# Substitutions at a nanobody interface with a Bacillaceae recombinase

The target is a recombinase family protein from Bacillaceae, and the sequence used here may be a single domain of it. The site covers one face of a helix, the loop and strand that follow, and the nearby N-terminus.

Target sequence: MLEQLKTAVGYVRFASLEDGGLQRSNAIVNYCTNKGILVEKILDDRESGYSPLVTRNGGCKLIDYVDSGEIDYIILSYLHELSRDNEELYHFLKLLKEKGIELIVLSSINIERSYFENLFKDFADRDFQLPRLERGYLYE

The binder is a 113-residue nanobody (VHH), starting from: QVQLVESGGGLVQPGRSLRLSCAASGYTVSKYQNAWYRQAPGKQRELVASIFRSGDTLYADSVKGRFTISRDNGKNTVYLQMNSLKPEDTAVYYCNVQGINYWGQGTQVTVSS

Co-folded model of the target and the binder:
């Protein structure tokens, strides 16, 4: 009777050796607890946001989850954890749209459609997954 | 009917250990993420530890290295082993199952000399 729950994969990227990544992982767990979302896994990397996602140990597994299409959500604390490369981000958001996967970001930073339209103004196709912002889960 | 029953709390001196149990019924613990939360007086409830369906674990910074979450699928029970207890660990500890967002009634842990 407890089947058919929405499922998610979380992703965090540590910018340094400090413990800030655990706070971000905990925020993802807390969000999912409050929303009744089942977390399959929280993937992680200790890499530059400019390194290609497919080359990261956690990043390549994240791509595998997306390609399978068997999850409903990807959840990040901050969008830049996924990528600081605008071209990579653009193509990833398009892939999410194609797979019907929603991106949820827990950042306090405003990431409205206009932000992405400006960020991707030089790309011809605007058919990408608009991330959903869910505030209140990070200390900032 | 989902039920979570926490046990194993008590009053202990600093440096001692306790093992909390969360006996679950109405669902299979291995099919869901299970977590321990705690709430100290006057504070918000905070995540202590999680165990994902994969068996991977996650801990709050304040307890990492001292606490261990585990599960026994045969007994349908989730555990929290708490070593090197400190007065700051004093709280009501709750187990939670993700997805259905069900909470036990909690078990009190008090660490005091």
């Amino acid at each position: 009777m407890l089947e058919q729950l929405k499922t998610a994969v979380g992703y965090v990227r540590f910018a340094s050796l400090e413990d800030g990544g655990l706070q971000r992982s905990n925020a993802i767990v807390n969000y999912c607890t409050n929303k009744g979302i089942l977390v399959e896994k929280i993937l992680d990397d200790r890499e530059s946001g400019y390194s290609p996602l497919v080359t990261r140990n956690g990043g390549c597994k994240l791509i595998d989850y997306v390609d399978s299409g068997e999850i409903d959500y990807i959840i990040l604390s901050y969008l830049h954890e996924l990528s600081r490369d605008n071209e990579e981000l653009y193509h990833f958001l398009k892939l999410l749209k194609e797979k019907g996967i929603e991106l949820i970001v827990l950042s306090s930073i405003n990431i409205e459609r206009s932000y992405f339209e400006n960020l991707f103004k030089d790309f011809a196709d605007r058919d990408f997954q608009l991330p959903r912002l869910e505030r209140g889960y990070l200390y900032e | 009917q989902v039920q979570l029953v926490e046990s194993g709390g008590g009053l202990v001196q600093p440096g001692r250990s306790l093992r909390l149990s969360c006996a679950a019924s109405g669902y299979t613990v291995s099919k869901y993420q299970n977590a321990w939360y705690r709430q100290a007086p006057g504070k918000q409830r905070e995540l202590v530890a999680s165990i994902f369906r994969s068996g991977d674990t996650l801990y709050a910074d304040s307890v990492k290295g001292r606490f261990t979450i585990s599960r026994d699928n045969g007994k349908n029970t989730v555990y929290l082993q708490m070593n090197s207890l400190k007065p700051e660990d004093t709280a009501v500890y709750y187990c939670n199952v993700q997805g259905i967002n069900y909470w036990g009634q909690g078990t009190q842990v008090t660490v005091s000399s």

Numbering runs sequentially along each chain and follows no antibody scheme. All structures and outcomes here come from computation, not experiment. Each candidate is built on and compared with the parent sequence, meaning the best design so far.

## 1. Y59A

The computed result for Y59A is essentially unaltered binding. Binder Tyr59, in CDR2, only grazes target Leu22 and Asn26, and alanine does the same. The ring apparently contributes little, but removing it gains nothing, so Tyr59 stays.

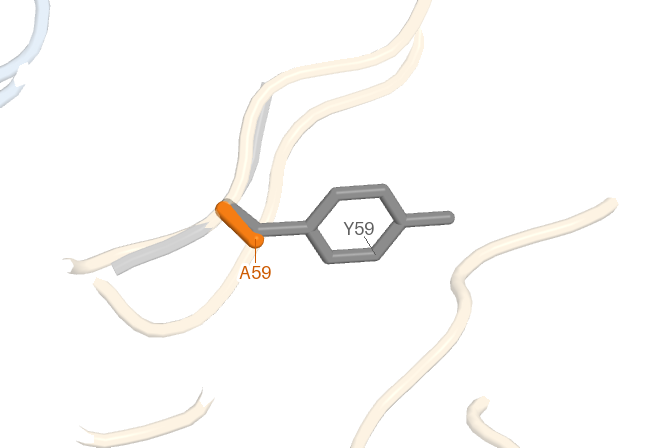
Y59A, with the old side chain in gray and the new in orange; target residues, blue in other close-ups, are too distant to be drawn. These views use one predicted model apiece and draw its polar contacts as dashes; the text counts only contacts that most of the models share.

## 2. L58Y

L58Y seems to diminish predicted affinity. Binder Leu58, in CDR2, rests against Ser25 and Asn26 of the target helix, while the tyrosine variant has no reliable modelled pose. A larger, rigid ring may fit poorly against the helix. Leu58 is kept.

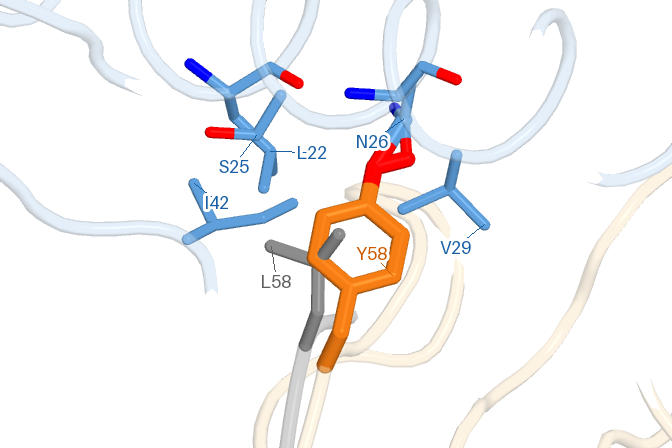
L58Y beside target Leu22, Ser25, Asn26, Val29 and Ile42.

## 3. Q33R

Against the target, the Q33R variant is predicted to perform worse than the parent sequence. Binder Gln33, in CDR1, lightly brushes target Val29, Leu38 and Val39. The variant cannot be placed with confidence, plausibly because these hydrophobic side chains offer nothing to offset arginine's charge. It is dropped.

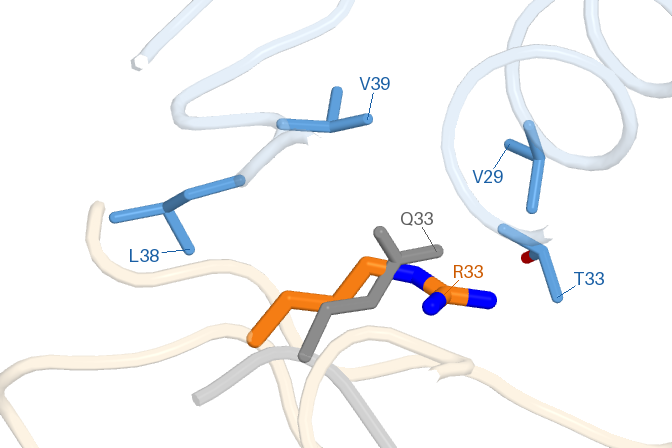
Q33R with target Val29, Thr33, Leu38 and Val39.

## 4. G99L

The prediction marks G99L as affinity-reducing. Binder Gly99, in CDR3, makes slight contact with target Leu5, Gly36 and Ile37, and with leucine the pose becomes uncertain. There may be no room for a side chain, or the loop may need glycine's backbone freedom. Gly99 remains.

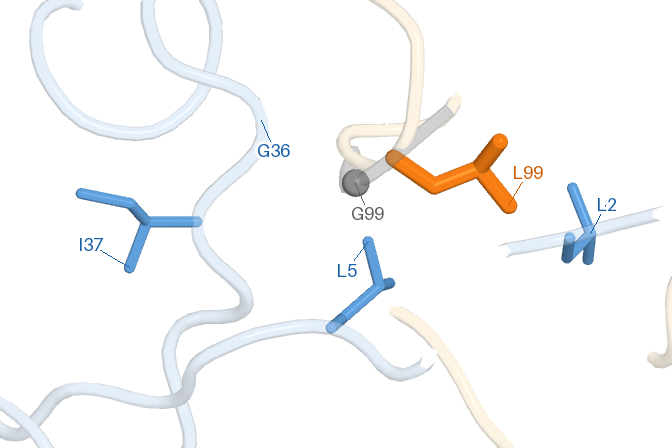
G99L near target Leu2, Leu5, Gly36 and Ile37.

## 5. K31L+D56L

The K31L+D56L mutant is expected to bind less avidly than the parent sequence. Binder Lys31, in CDR1, hardly reaches target Leu38, whereas Asp56, in CDR2, forms a salt bridge with target Lys41. The variant has no dependable pose. Losing the charge pair is the likelier cause, though this candidate cannot separate the substitutions. Neither is kept.

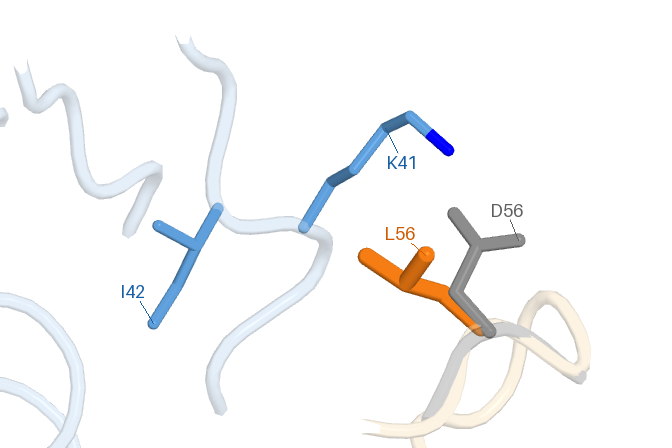
D56L with target Lys41 and Ile42, the variant overlaid on the earlier design's pose.

## 6. K31L+S50Y

Swapped into the parent sequence, K31L+S50Y does not appreciably alter predicted binding. Binder Leu31 has no lasting target contact. In CDR2, Ser50 only skims target Val29, while Tyr50 packs against Val29 and Val39. Binder Gln33 also gains packing with target Leu38 and a hydrogen bond to the Val39 backbone.

However, binder Phe52 loses target Val29, and binder Gln98 loses target Cys32. The gains and losses may cancel, and the parent sequence stands.

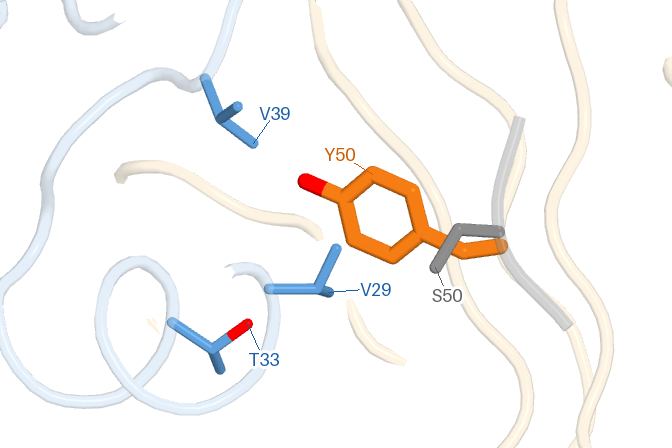
S50Y with target Val29, Thr33 and Val39.

## 7. K31S+I100G

Computation gives tighter binding for K31S+I100G, which becomes the parent sequence. Binder Ser31 gives up lysine's faint contact with target Leu38. In CDR3, Ile100 packs against target Leu2, whereas Gly100 merely grazes target Thr33. Binder Tyr102 now takes over the packing at Leu2, although Gln98 loses its contact with target Cys32.

Glycine may let CDR3 rearrange and bring the aromatic ring onto the leucine. Neither substitution is tested alone, so the credit belongs to the pair.

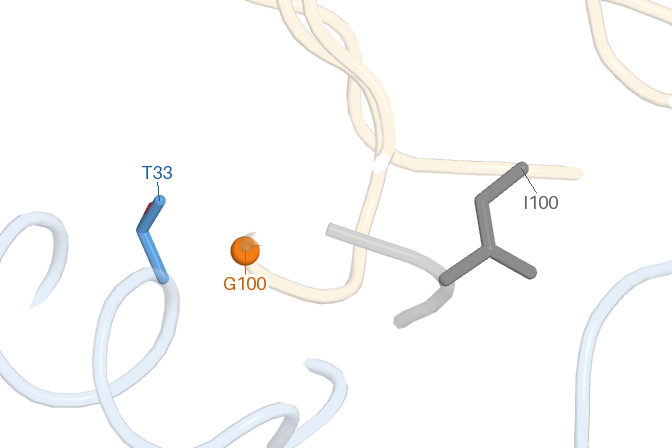
I100G near target Thr33, with the old binder overlaid on the new pose.

## 8. V97K+Y102R

V97K+Y102R appears to lower modelled affinity. Both CDR3 residues face target Leu2, Val97 marginally and Tyr102 with real packing, and no trustworthy pose emerges once they are replaced. Positively charged side chains are probably poor partners for this leucine, though either substitution could be responsible. Both are discarded.

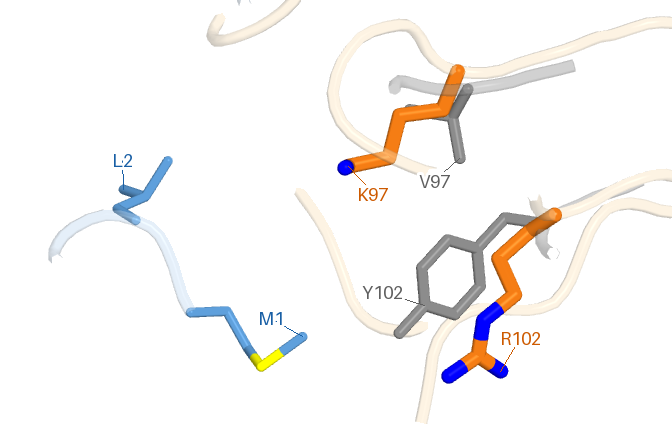
V97K+Y102R beside target Met1 and Leu2.

## 9. L58W

The L58W variant performs far worse than the parent sequence in the prediction. Binder Leu58 now lies against target Ser25, Asn26 and Val29, and the tryptophan variant has no well-defined placement. Together with L58Y, this suggests that the helix face accommodates leucine but not a bulky aromatic. Leu58 stays.

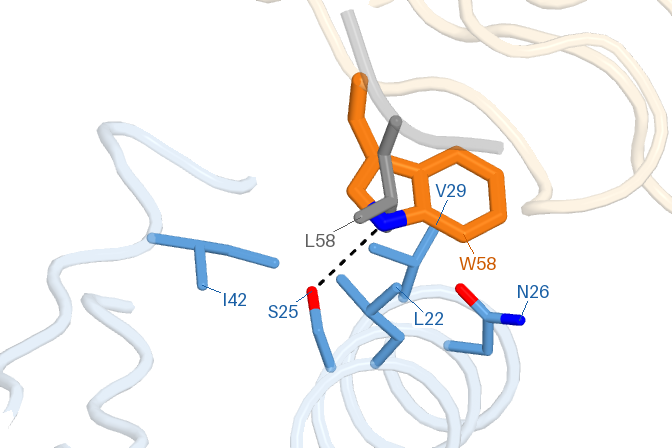
L58W with target Leu22, Ser25, Asn26, Val29 and Ile42.

## 10. Y32M

Y32M is predicted to be affinity-neutral. Binder Tyr32, in CDR1, packs against target Leu2, and methionine preserves that contact. Hydrophobic surface seems to matter more here than the ring or its hydroxyl. The parent sequence keeps Tyr32.

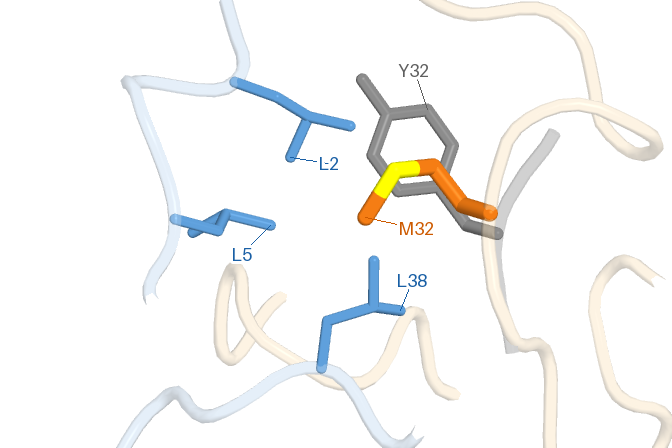
Y32M near target Leu2, Leu5 and Leu38.

## 11. D56L

The D56L mutant is expected to bind far less avidly than the parent sequence. Leucine cannot reproduce the salt bridge from binder Asp56 to target Lys41, and the pose is no longer reliable. With the substitution now isolated, there is better reason to think this charge pair matters and that its loss also hurts candidate 5. Asp56 is retained.

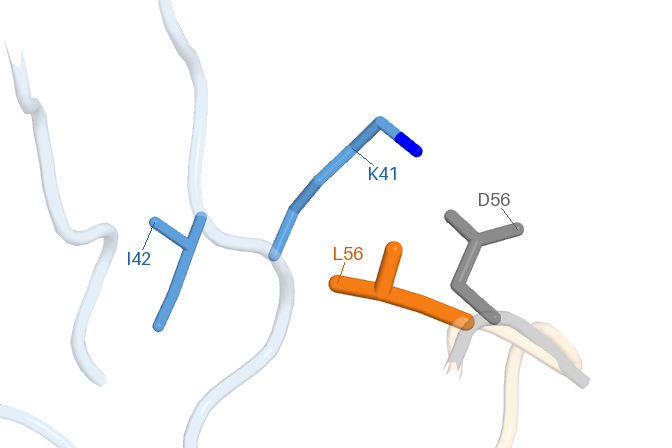
D56L beside target Lys41 and Ile42, with the variant superimposed on the earlier design's pose.

## 12. Y59F

Introduced into the parent sequence, Y59F leaves computed binding about the same. Binder Tyr59 just brushes target Asn26, and phenylalanine similarly brushes Leu22 and Asn26. As with alanine, the side chain looks peripheral. The substitution is not carried forward.

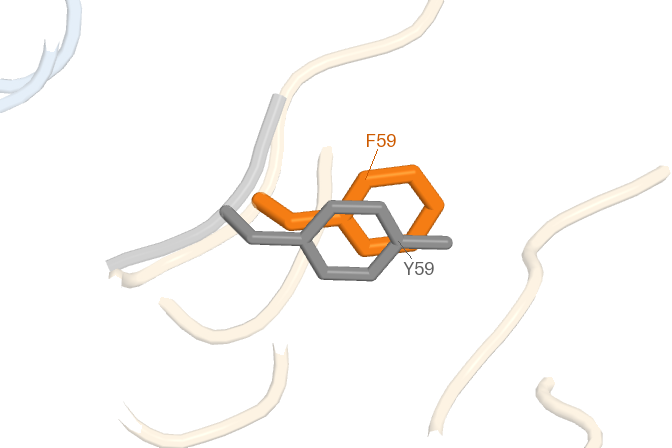
Y59F, with no target residue near enough to be drawn.

## 13. S54D

For S54D, the computed outcome is tighter binding, and it joins the parent sequence. Binder Ser54, in CDR2, has no consistent target contact, but Asp54 forms a salt bridge with target Lys41, the partner of binder Asp56. Farther away, binder Gln98 regains target Cys32 and hydrogen-bonds to the Ile37 backbone. The likely benefit is that a previously idle position now complements the lysine's charge.

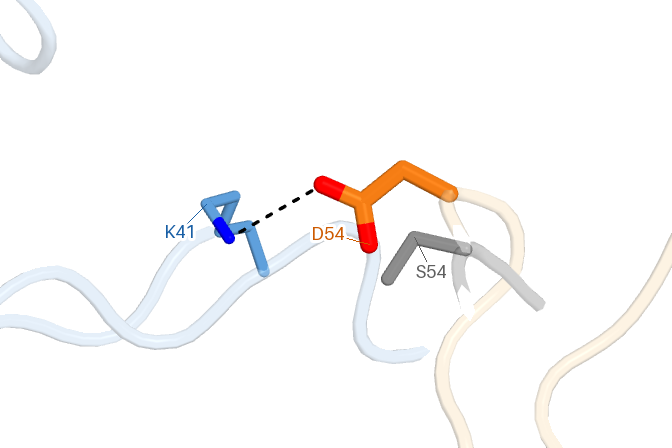
S54D with target Lys41.

## 14. Q33L

Q33L seems to enhance predicted affinity greatly and is carried forward. Where binder Gln33 only skirts target Val29, Leu38 and Val39, Leu33 packs directly against Val29. The backbone of binder Tyr59 gains a hydrogen bond to target Asn26, binder Gln98 switches a hydrogen bond from the backbone of target Ile37 to that of Val39, and binder Leu58 loses Val29.

Leucine is close to glutamine in size but has no amide to desolvate. A preference for a nonpolar residue on this patch would explain both this result and Q33R.

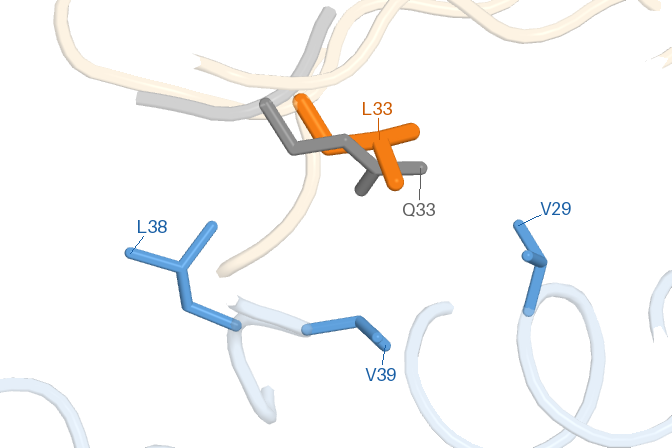
Q33L among target Val29, Leu38 and Val39.

## 15. S50Q+Y59R

Against the target, S50Q+Y59R is predicted to fare far worse than the parent sequence. Binder Gln50 trades serine's slight contact with target Val29 for a hydrogen bond to Ser25. Binder Arg59 lacks the backbone hydrogen bond to target Asn26 and only grazes Leu22.

The pose also shifts. Binder Leu33, Tyr37 and Leu47 gain contacts with target Val39, Asn26 and Leu22, respectively, but binder Val2 and Tyr27 lose target Leu2, and Tyr32 loses target Leu5. Loosening the grip on the target's N-terminus may outweigh the gains. Neither substitution can be blamed alone, and both are dropped.

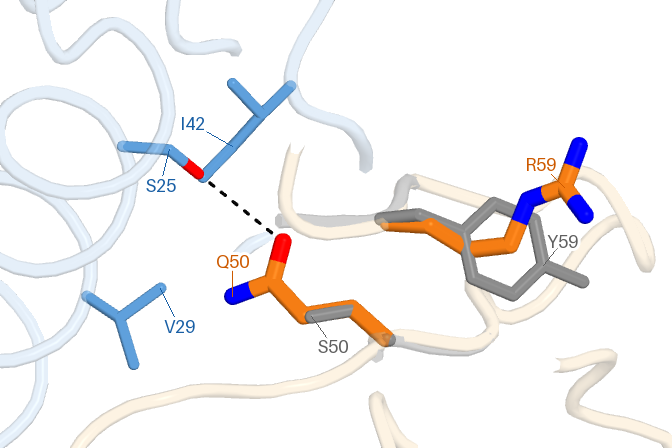
S50Q+Y59R with target Ser25, Val29 and Ile42, the old binder overlaid on the new pose.

## The resulting design

The best design is candidate 14, which carries K31S+Q33L+S54D+I100G. It is predicted to bind far better than the starting nanobody, and its interface is modelled with confidence.

Final sequence: QVQLVESGGGLVQPGRSLRLSCAASGYTVSSYLNAWYRQAPGKQRELVASIFRDGDTLYADSVKGRFTISRDNGKNTVYLQMNSLKPEDTAVYYCNVQGGNYWGQGTQVTVSS

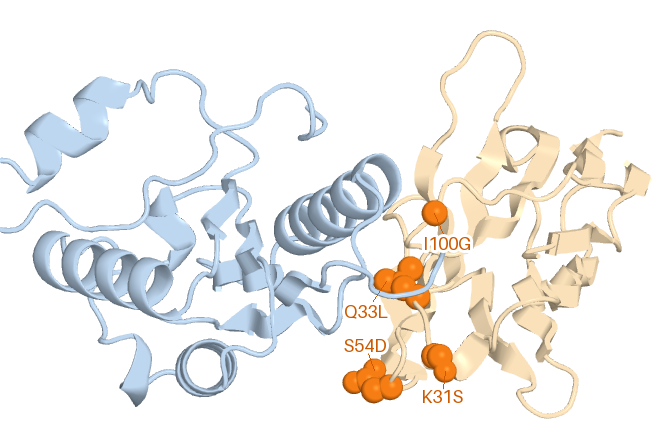
The whole final complex, with the target pale blue, the binder pale orange and side chains that differ from the start as orange spheres.

## What this target wants from a binder

At the hydrophobic patch around target Val29, the predictions favor leucine at binder position 33, with Leu47 and Leu58 along the helix and Phe52 against target Val39, Lys41 and Ile42. At the charged edge they favor complementary charges: binder Asp54 and Asp56 for target Lys41, and binder Arg53 for target Glu40.

Target Leu2 is best served by nonpolar surface, supplied by binder Val2, Tyr27, Tyr32, Val97 and Tyr102. Methionine is tolerated at position 32, and Ser31 with Gly100 is favored as a pair. Hydrogen bonds run from binder Tyr37 to target Asn30 and Thr33, and from binder Gln98 to target Thr33 and nearby backbone. Binder positions 2, 27, 37, 47, 52, 53 and 98 are never varied, so their roles rest on modelled contacts alone.

The predictions disfavor large aromatics at binder position 58, arginine at 33, leucine in place of Asp56 or Gly99, and the pairs V97K+Y102R and S50Q+Y59R. Overall, they favor modestly sized side chains that match the neighboring target chemistry over added bulk.